Editing a minibinder against A-type ATP synthase subunit F

The target is A-type ATP synthase subunit F, or possibly one domain of it: MRVALVADFDTAIGFKLAGLKEVYAVTDGRQAEEVINKLTKNAEIGIIIITESLANQIRQYIKEKLYERLIPIIVEIPDKKWAPTAMEFIKDIVKRTIGIELLIG

The starting binder has 83 residues: GDDDDDDVVNYVVDQAAANVATIIIIKRVYYKRLAKAGDKEAKKELKEINEELEDFVKEHPEFFKDFPEDLLDEFKKDIKEAQ

In silico complex, binder last:
Amino acid sequence: MRVALVADFDTAIGFKLAGLKEVYAVTDGRQAEEVINKLTKNAEIGIIIITESLANQIRQYIKEKLYERLIPIIVEIPDKKWAPTAMEFIKDIVKRTIGIELLIG
Amino acid sequence: GDDDDDDVVNYVVDQAAANVATIIIIKRVYYKRLAKAGDKEAKKELKEINEELEDFVKEHPEFFKDFPEDLLDEFKKDIKEAQ
């Protein structure tokens, strides 16, 4: 099973340096959709990570094409500007993946 | 030491560690979903990825210091259930 990332260039470089092999730097939702279309045809891709701003540009595509599938799992991560520290970034990732809301509001 | 150089190195190292942790956590979501669907190989992979996650938490406790207690408790339960 492979993990793929579709993101802006800076995010893509960061994950490539963290050891992710399937990294796709795109500039807009149209490019993101084209890449994801190809990735969903590869059964080895079990997870597609996408930045939230790109996901928002293709929200309808995600809902219509990807939501009903068991795999690949689509995981939305915050854009770099929305999580200014590494600690805030990880906290947000844990929240998104566990599916629980912070009780503090 | 040069505090400015140390601050830049710490920021880069912190973000790199956060990206590694993200990959571990997200792989964990995948294997949990498959294991609940009855995939026996996913159960083995989940055990291995949970060990990686425990090692990360031990090495980088600073990332979890300011978690709300409910989130941290749920995260710890998730890790223990895979052991």
């Amino acid at each position: 099973m492979r993990v793929a990332l579709v993101a802006d260039f800076d995010t893509a470089i960061g994950f490539k340096l963290a050891g992710l092999k399937e990294v796709y730097a795109v500039t807009d939702g149209r490019q993101a959709e084209e890449v994801i279309n190809k990735l969903t045809k590869n059964a080895e891709i079990g997870i597609i990570i996408i930045t939230e701003s790109l996901a928002n540009q293709i929200r309808q595509y995600i809902k219509e094409k990807l939501y009903e599938r068991l795999i690949p799992i689509i995981v939305e991560i915050p854009d770099k500007k929305w999580a200014p520290t590494a600690m805030e970034f990880i906290k947000d990732i844990v929240k998104r993946t566990i599916g629980i809301e912070l009780l503090i509001g | 030491g040069d505090d400015d150089d140390d601050d830049v190195v710490n920021y880069v190292v912190d973000q790199a560690a956060a990206n590694v942790a993200t990959i571990i956590i997200i792989k964990r979501v995948y294997y949990k979903r498959l294991a609940k669907a009855g995939d026996k190989e996913a159960k083995k992979e989940l055990k291995e990825i949970n060990e990686e996650l425990e090692d990360f938490v031990k090495e980088h406790p600073e990332f979890f210091k300011d978690f709300p207690e409910d989130l941290l408790d749920e995260f710890k339960k998730d890790i223990k259930e895979a052991q």

The site is largely hydrophobic, combining the target's strand residues Val3, Ile47, Ile49, Ile73 and Val75 with helical surfaces around Phe15 and from Ala86 to Ile98. The binder meets it with its first helix, a loop and its third helix. All structures and outcomes here are unverified model predictions, not measurements.

1. Problem: Is binding lost with A18L+I23V+I26M? Solution: Yes, predicted binding declines. On the binder's first helix, Leu18 adds the target's Phe89 to its contacts, and Val23 keeps the target's Phe15 and Leu20. Met26 leaves the target's Ile47 and Ile49 and reaches Thr97. Losing those strand contacts may hurt, but the edits cannot be judged separately.

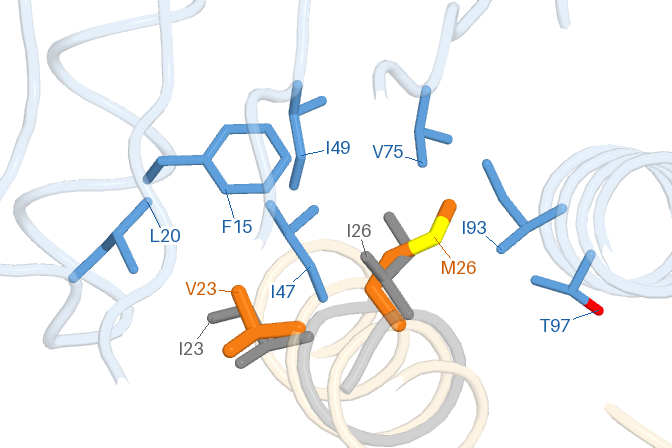
I26M and I23V near the target's Phe15, Leu20, Ile47 and Ile49, with old side chains gray, new ones orange and target residues blue. In every panel, a dashed line is a polar contact in that particular model; the text follows the consensus of the predictions, so the two can differ.

2. Problem: I'm tempted to drop Y30N. Would that mean missing a better binder? Solution: No, drop it; modelled binding declines. The binder's Tyr30 spans the target's Met1, Gly46, Ile47, Ile71 and Ile73, whereas Asn30 touches only Ile47. A short polar amide probably cannot cover this greasy patch as a ring does.

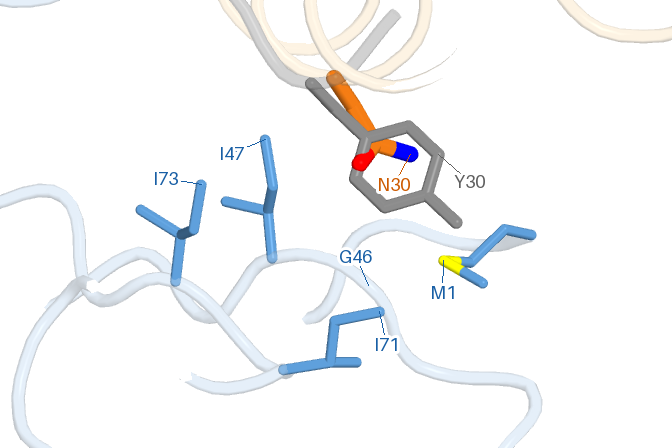
Y30N with the target's Met1, Gly46, Ile47, Ile71 and Ile73.

3. Problem: Is the A18Q+N19W+Y31M mutant a stronger binder? Solution: No, it is predicted to be far weaker, and the model cannot place it reliably. Before editing, Ala18 rests on the target's Ala86 and Ile90, Asn19 hydrogen-bonds to the target's Gly14 backbone, and Tyr31 touches the target's Met1. Crowding at 18 and 19 is plausible, but no edit can be singled out.

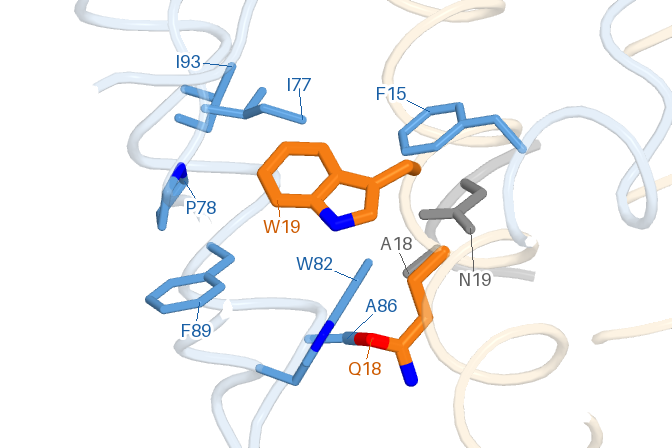
N19W and A18Q near the target's Phe15, Ala86 and Phe89.

4. Problem: How does I23A+P68V+E74Q stack up against the best design so far? Solution: Far behind in predicted binding, again with no dependable pose. The edits shorten Ile23, which covers the target's Phe15 and Leu20, replace the loop's Pro68 against the target's Lys91, and neutralize Glu74, which grazes the target's Ile98. Lost packing or a looser loop could be responsible.

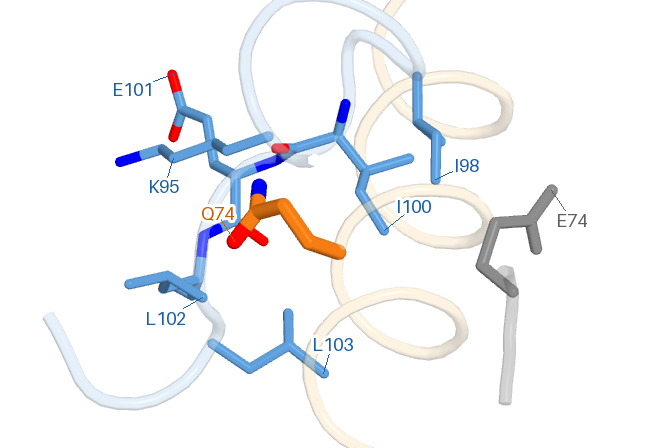
E74Q, laid onto the earlier design's pose, near the target's Lys95, Ile98 and Glu101.

5. Problem: Would I23E+I25T+E74D make the binder better? Solution: Probably not; it looks worse in the model. Glu23 has no lasting target contact, Thr25 stays on the target's Thr97, and Asp74 meets the target's Leu102. The binder shifts, and its Asn19 loses the backbone hydrogen bond. A charge facing the target's Phe15 and Leu20 is a likely liability, though it is not tested alone.

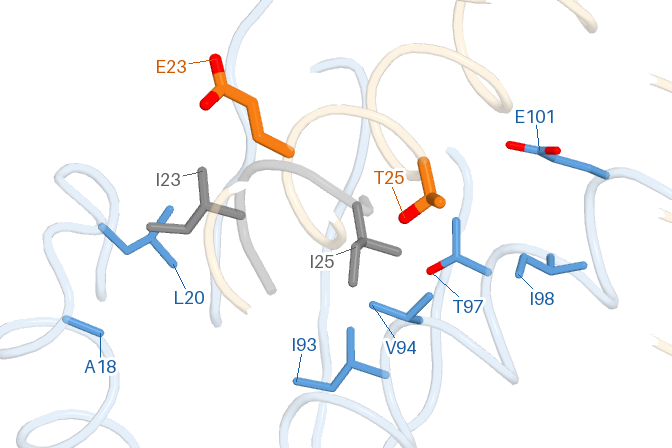
I25T and I23E near the target's Leu20, Ile93 and Thr97.

6. Problem: True or false: Q15L would outperform the best design so far. Solution: False, it is expected to underperform. The binder's Gln15 only brushes the target's Ala86 and Phe89, and Leu15 finds no stable partner. The contacts explain little, though this edge position may prefer a polar side chain.

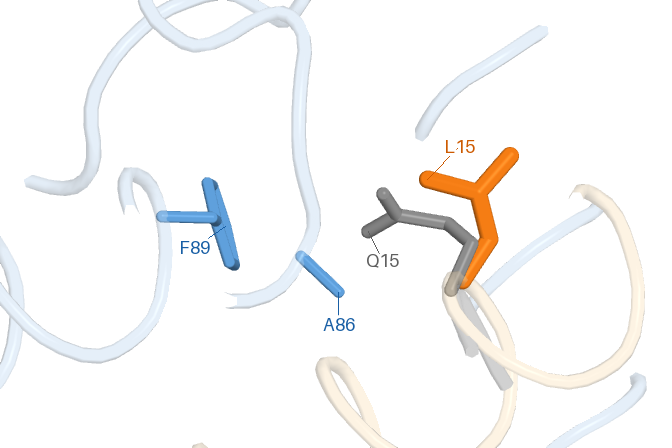
Q15L with the target's Ala86 and Phe89.

7. Problem: Is binding lost with I26A? Solution: No, predicted binding improves, and the edit is carried forward. Ala26 gives up the target's Val75 but keeps Ile47 and Ile49. Meanwhile the binder's Ile25 gains the target's Ile93, and its Leu34 gains the target's Leu70. A smaller side chain may let the whole helix settle against the strands.

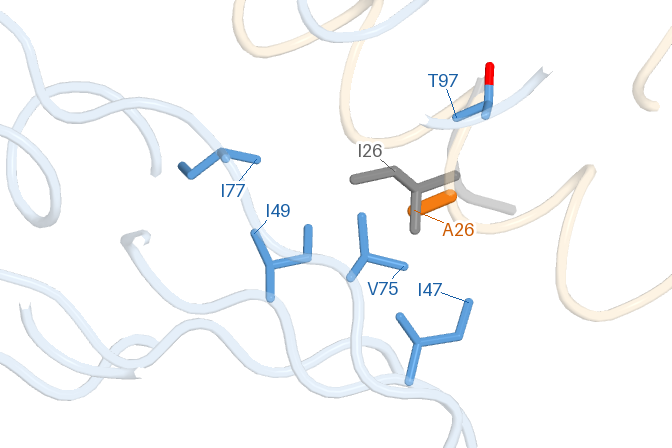
I26A with the target's Ile47, Ile49 and Val75.

8. Problem: I'm tempted to drop D78E. Would that mean missing a better binder? Solution: No, it is predicted to bind about the same, so Asp78 stays. This third-helix residue has no persistent contact, and the longer Glu78 just reaches the target's Glu101. One acid replaces another at the periphery, apparently to little effect.

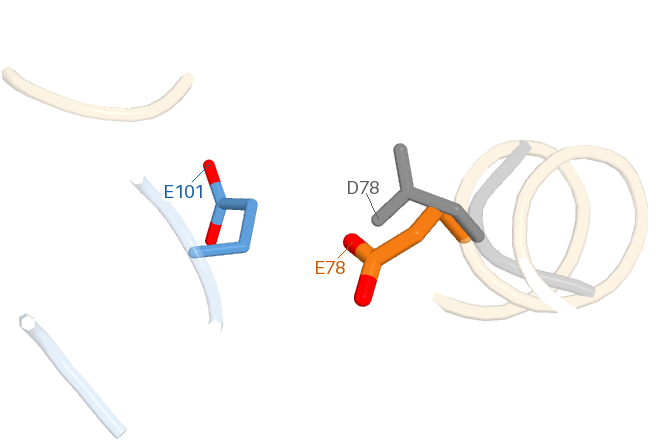
D78E with the target's Glu101.

9. Problem: Is the Y30E mutant a stronger binder? Solution: No, it is computed to be much weaker, with no trustworthy placement. The edit removes the ring from the patch around the target's Ile47, Ile71 and Ile73. Burying a carboxylate there would probably cost water contacts that nonpolar neighbours cannot replace.

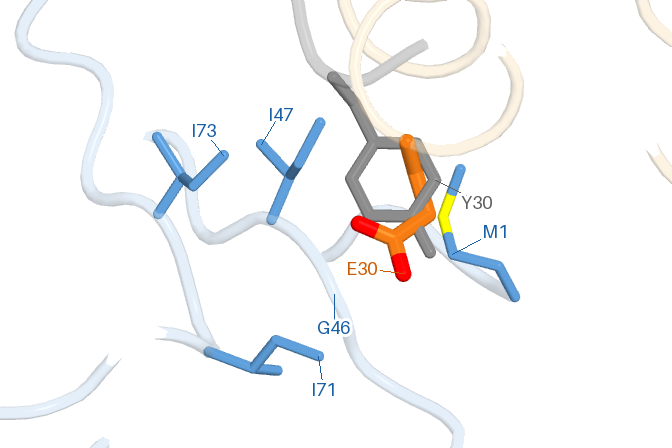
Y30E with the target's Met1, Ile47, Ile71 and Ile73.

10. Problem: How does R33K stack up against the best design so far? Solution: Roughly level in predicted binding, so Arg33 remains. Both side chains lie on the target's Leu70 and Ile73, and Lys33 adds a hydrogen bond to the Leu70 backbone. Either long, positive residue seems adequate, and the extra bond brings no evident benefit.

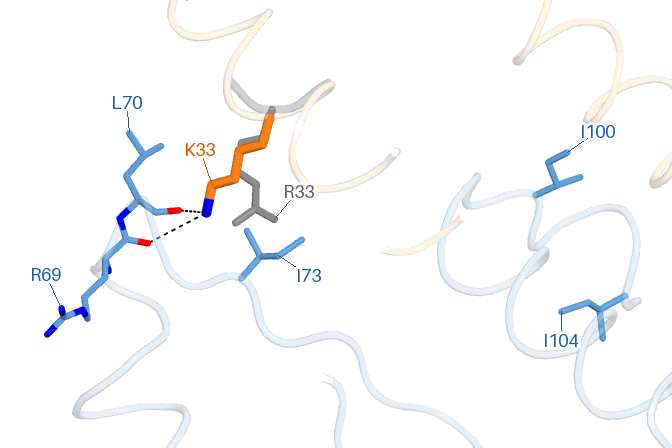
R33K with the target's Leu70 and Ile73.

11. Problem: Would Y30W make the binder better? Solution: Probably not; modelled binding is worse. Trp30 keeps most of tyrosine's contacts but misses the target's Ile73, and the binder's Arg33 and Leu34 both lose the target's Leu70. The larger ring may prop this end of the helix away, so being aromatic appears insufficient.

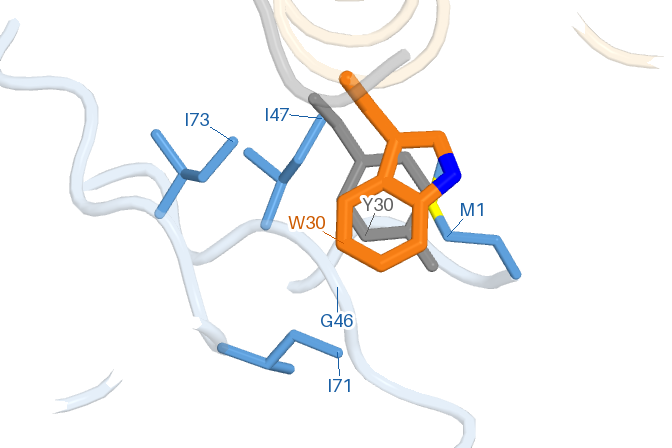
Y30W with the target's Met1, Ile47, Ile71 and Ile73.

12. Problem: True or false: A21F would outperform the best design so far. Solution: True, it is predicted to bind better, and it joins I26A. By now Ala21 scarcely reaches the target's Ile90, whereas Phe21 lies against Ile90, Ile93 and Val94. The ring probably fills spare hydrophobic space along that helix, outweighing the contact lost between the binder's Val29 and the target's Thr97.

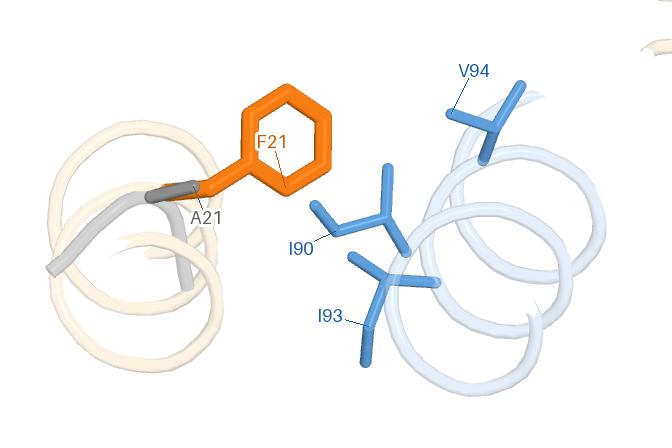
A21F with the target's Ile90, Ile93 and Val94.

13. Problem: Is binding lost with L34V? Solution: No, predicted binding is preserved, though without a gain, so Leu34 stays. Leucine and valine both touch the target's Leu70, suggesting that either aliphatic side chain serves at this edge.

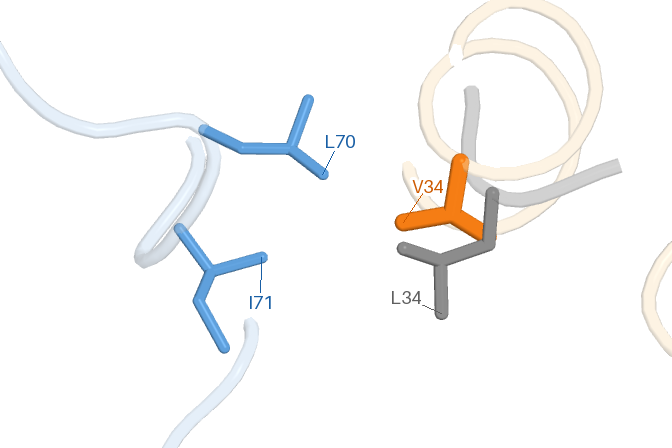
L34V with the target's Leu70 and Ile71.

14. Problem: I'm tempted to drop Y30I. Would that mean missing a better binder? Solution: No, drop it; computed binding falls sharply. Ile30 holds the target's Ile47 and Ile73 but loses Met1, Gly46 and Ile71. The binder's Arg28 and Val29 gain hydrogen bonds to the target's Thr97, yet its Ala18, Phe21 and Ala26 each lose a contact. Given the other replacements at 30, tyrosine's shape seems to matter beyond hydrophobicity alone.

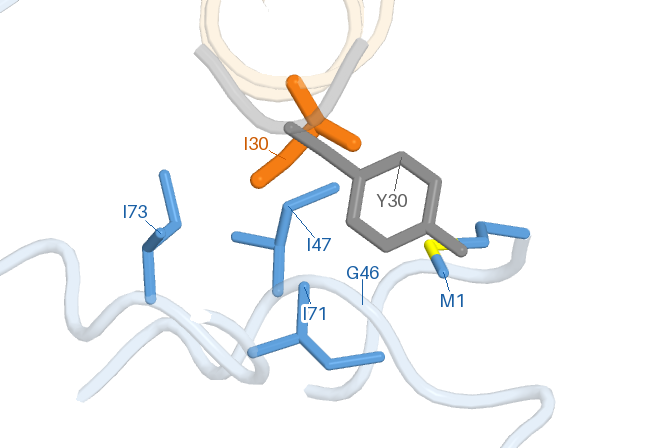
Y30I with the target's Met1, Gly46, Ile47, Ile71 and Ile73.

15. Problem: Is the A18V mutant a stronger binder? Solution: No, the prediction is weaker. Val18 keeps the target's Ala86 and Ile90 and adds Phe89, so the contacts alone do not explain the decline. Space may be tight, consistent with the mutants containing Leu18 or Gln18, and valine also favors a helix less than alanine does.

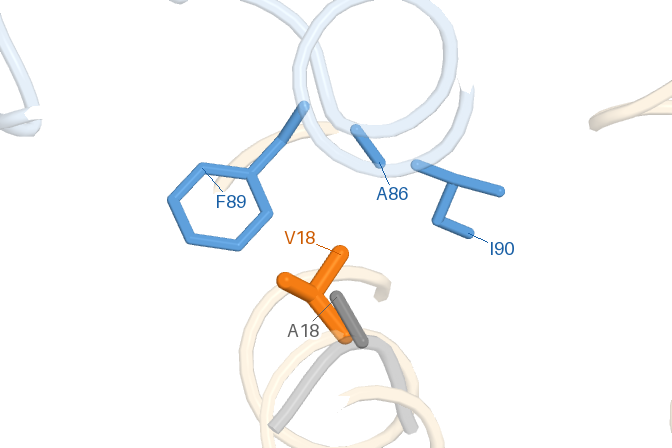
A18V with the target's Ala86, Phe89 and Ile90.

16. Problem: How does F63M stack up against the best design so far? Solution: About even in modelled binding, so Phe63 is retained. In the binder's loop, Met63 gives up the target's Ala86 but keeps Ile90. A flexible nonpolar chain can apparently stand in for the ring.

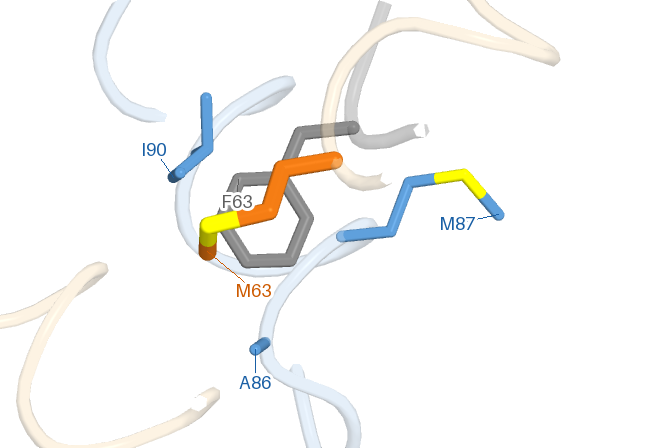
F63M with the target's Ala86, Met87 and Ile90.

17. Problem: Would K27I+F63Y+D78E make the binder better? Solution: Probably, yes; predicted binding improves, and all three edits are kept. Ile27 adds the target's Met1 to lysine's contacts with Val3 and Ile47. Tyr63 keeps the target's Ile90 but not Ala86. Glu78 makes no lasting contact, whereas Asp78 in the preceding design sits near the target's like-charged Glu101. The binder's Gln15 also gains a hydrogen bond to the target's Pro84 backbone. Removing a charge from the hydrophobic strand surface is an attractive explanation, and D78E alone was neutral earlier, but credit belongs to the combination.

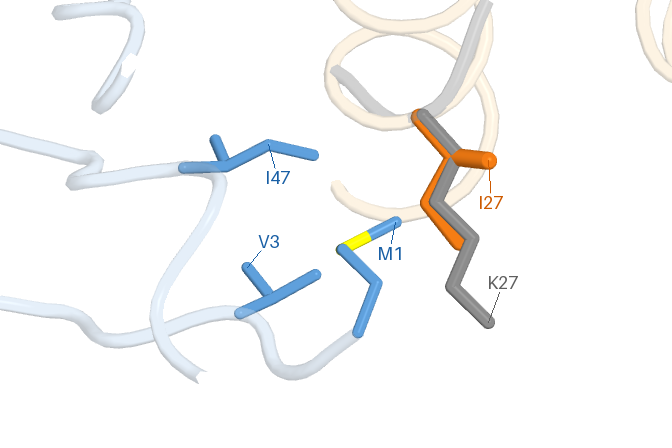
K27I with the target's Met1, Val3 and Ile47.

The best design overall carries A21F+I26A+K27I+F63Y+D78E. It is predicted to bind far better than the start, with a confidently modelled interface: GDDDDDDVVNYVVDQAAANVFTIIIAIRVYYKRLAKAGDKEAKKELKEINEELEDFVKEHPEYFKDFPEDLLDEFKKEIKEAQ

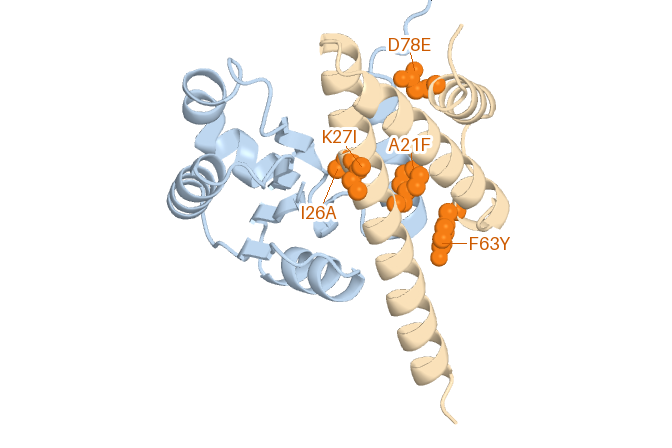
The final complex, with the target pale blue, the binder pale orange and side chains that differ from the start as orange spheres.

What does this target want? The predictions favor a binder helix with nonpolar side chains sized to each position: Tyr30 across the target's Met1, Ile47, Ile71 and Ile73, Phe21 against the target's Ile90, Ile93 and Val94, and small alanines at 18 and 26. With less direct evidence, they favor isoleucine at 23 and 27, and polar Gln15 and Asn19 for hydrogen bonds at the edge. The binder's Phe67, Leu71 and Phe75 cover the target's helix around Val94, though they go untested. Binder positions 33, 34, 63 and 78 tolerate conservative changes. The predictions argue against replacing Tyr30, enlarging Ala18, putting leucine at 15 or pointing acids into the hydrophobic patches, and an added contact is no guarantee of a better fit.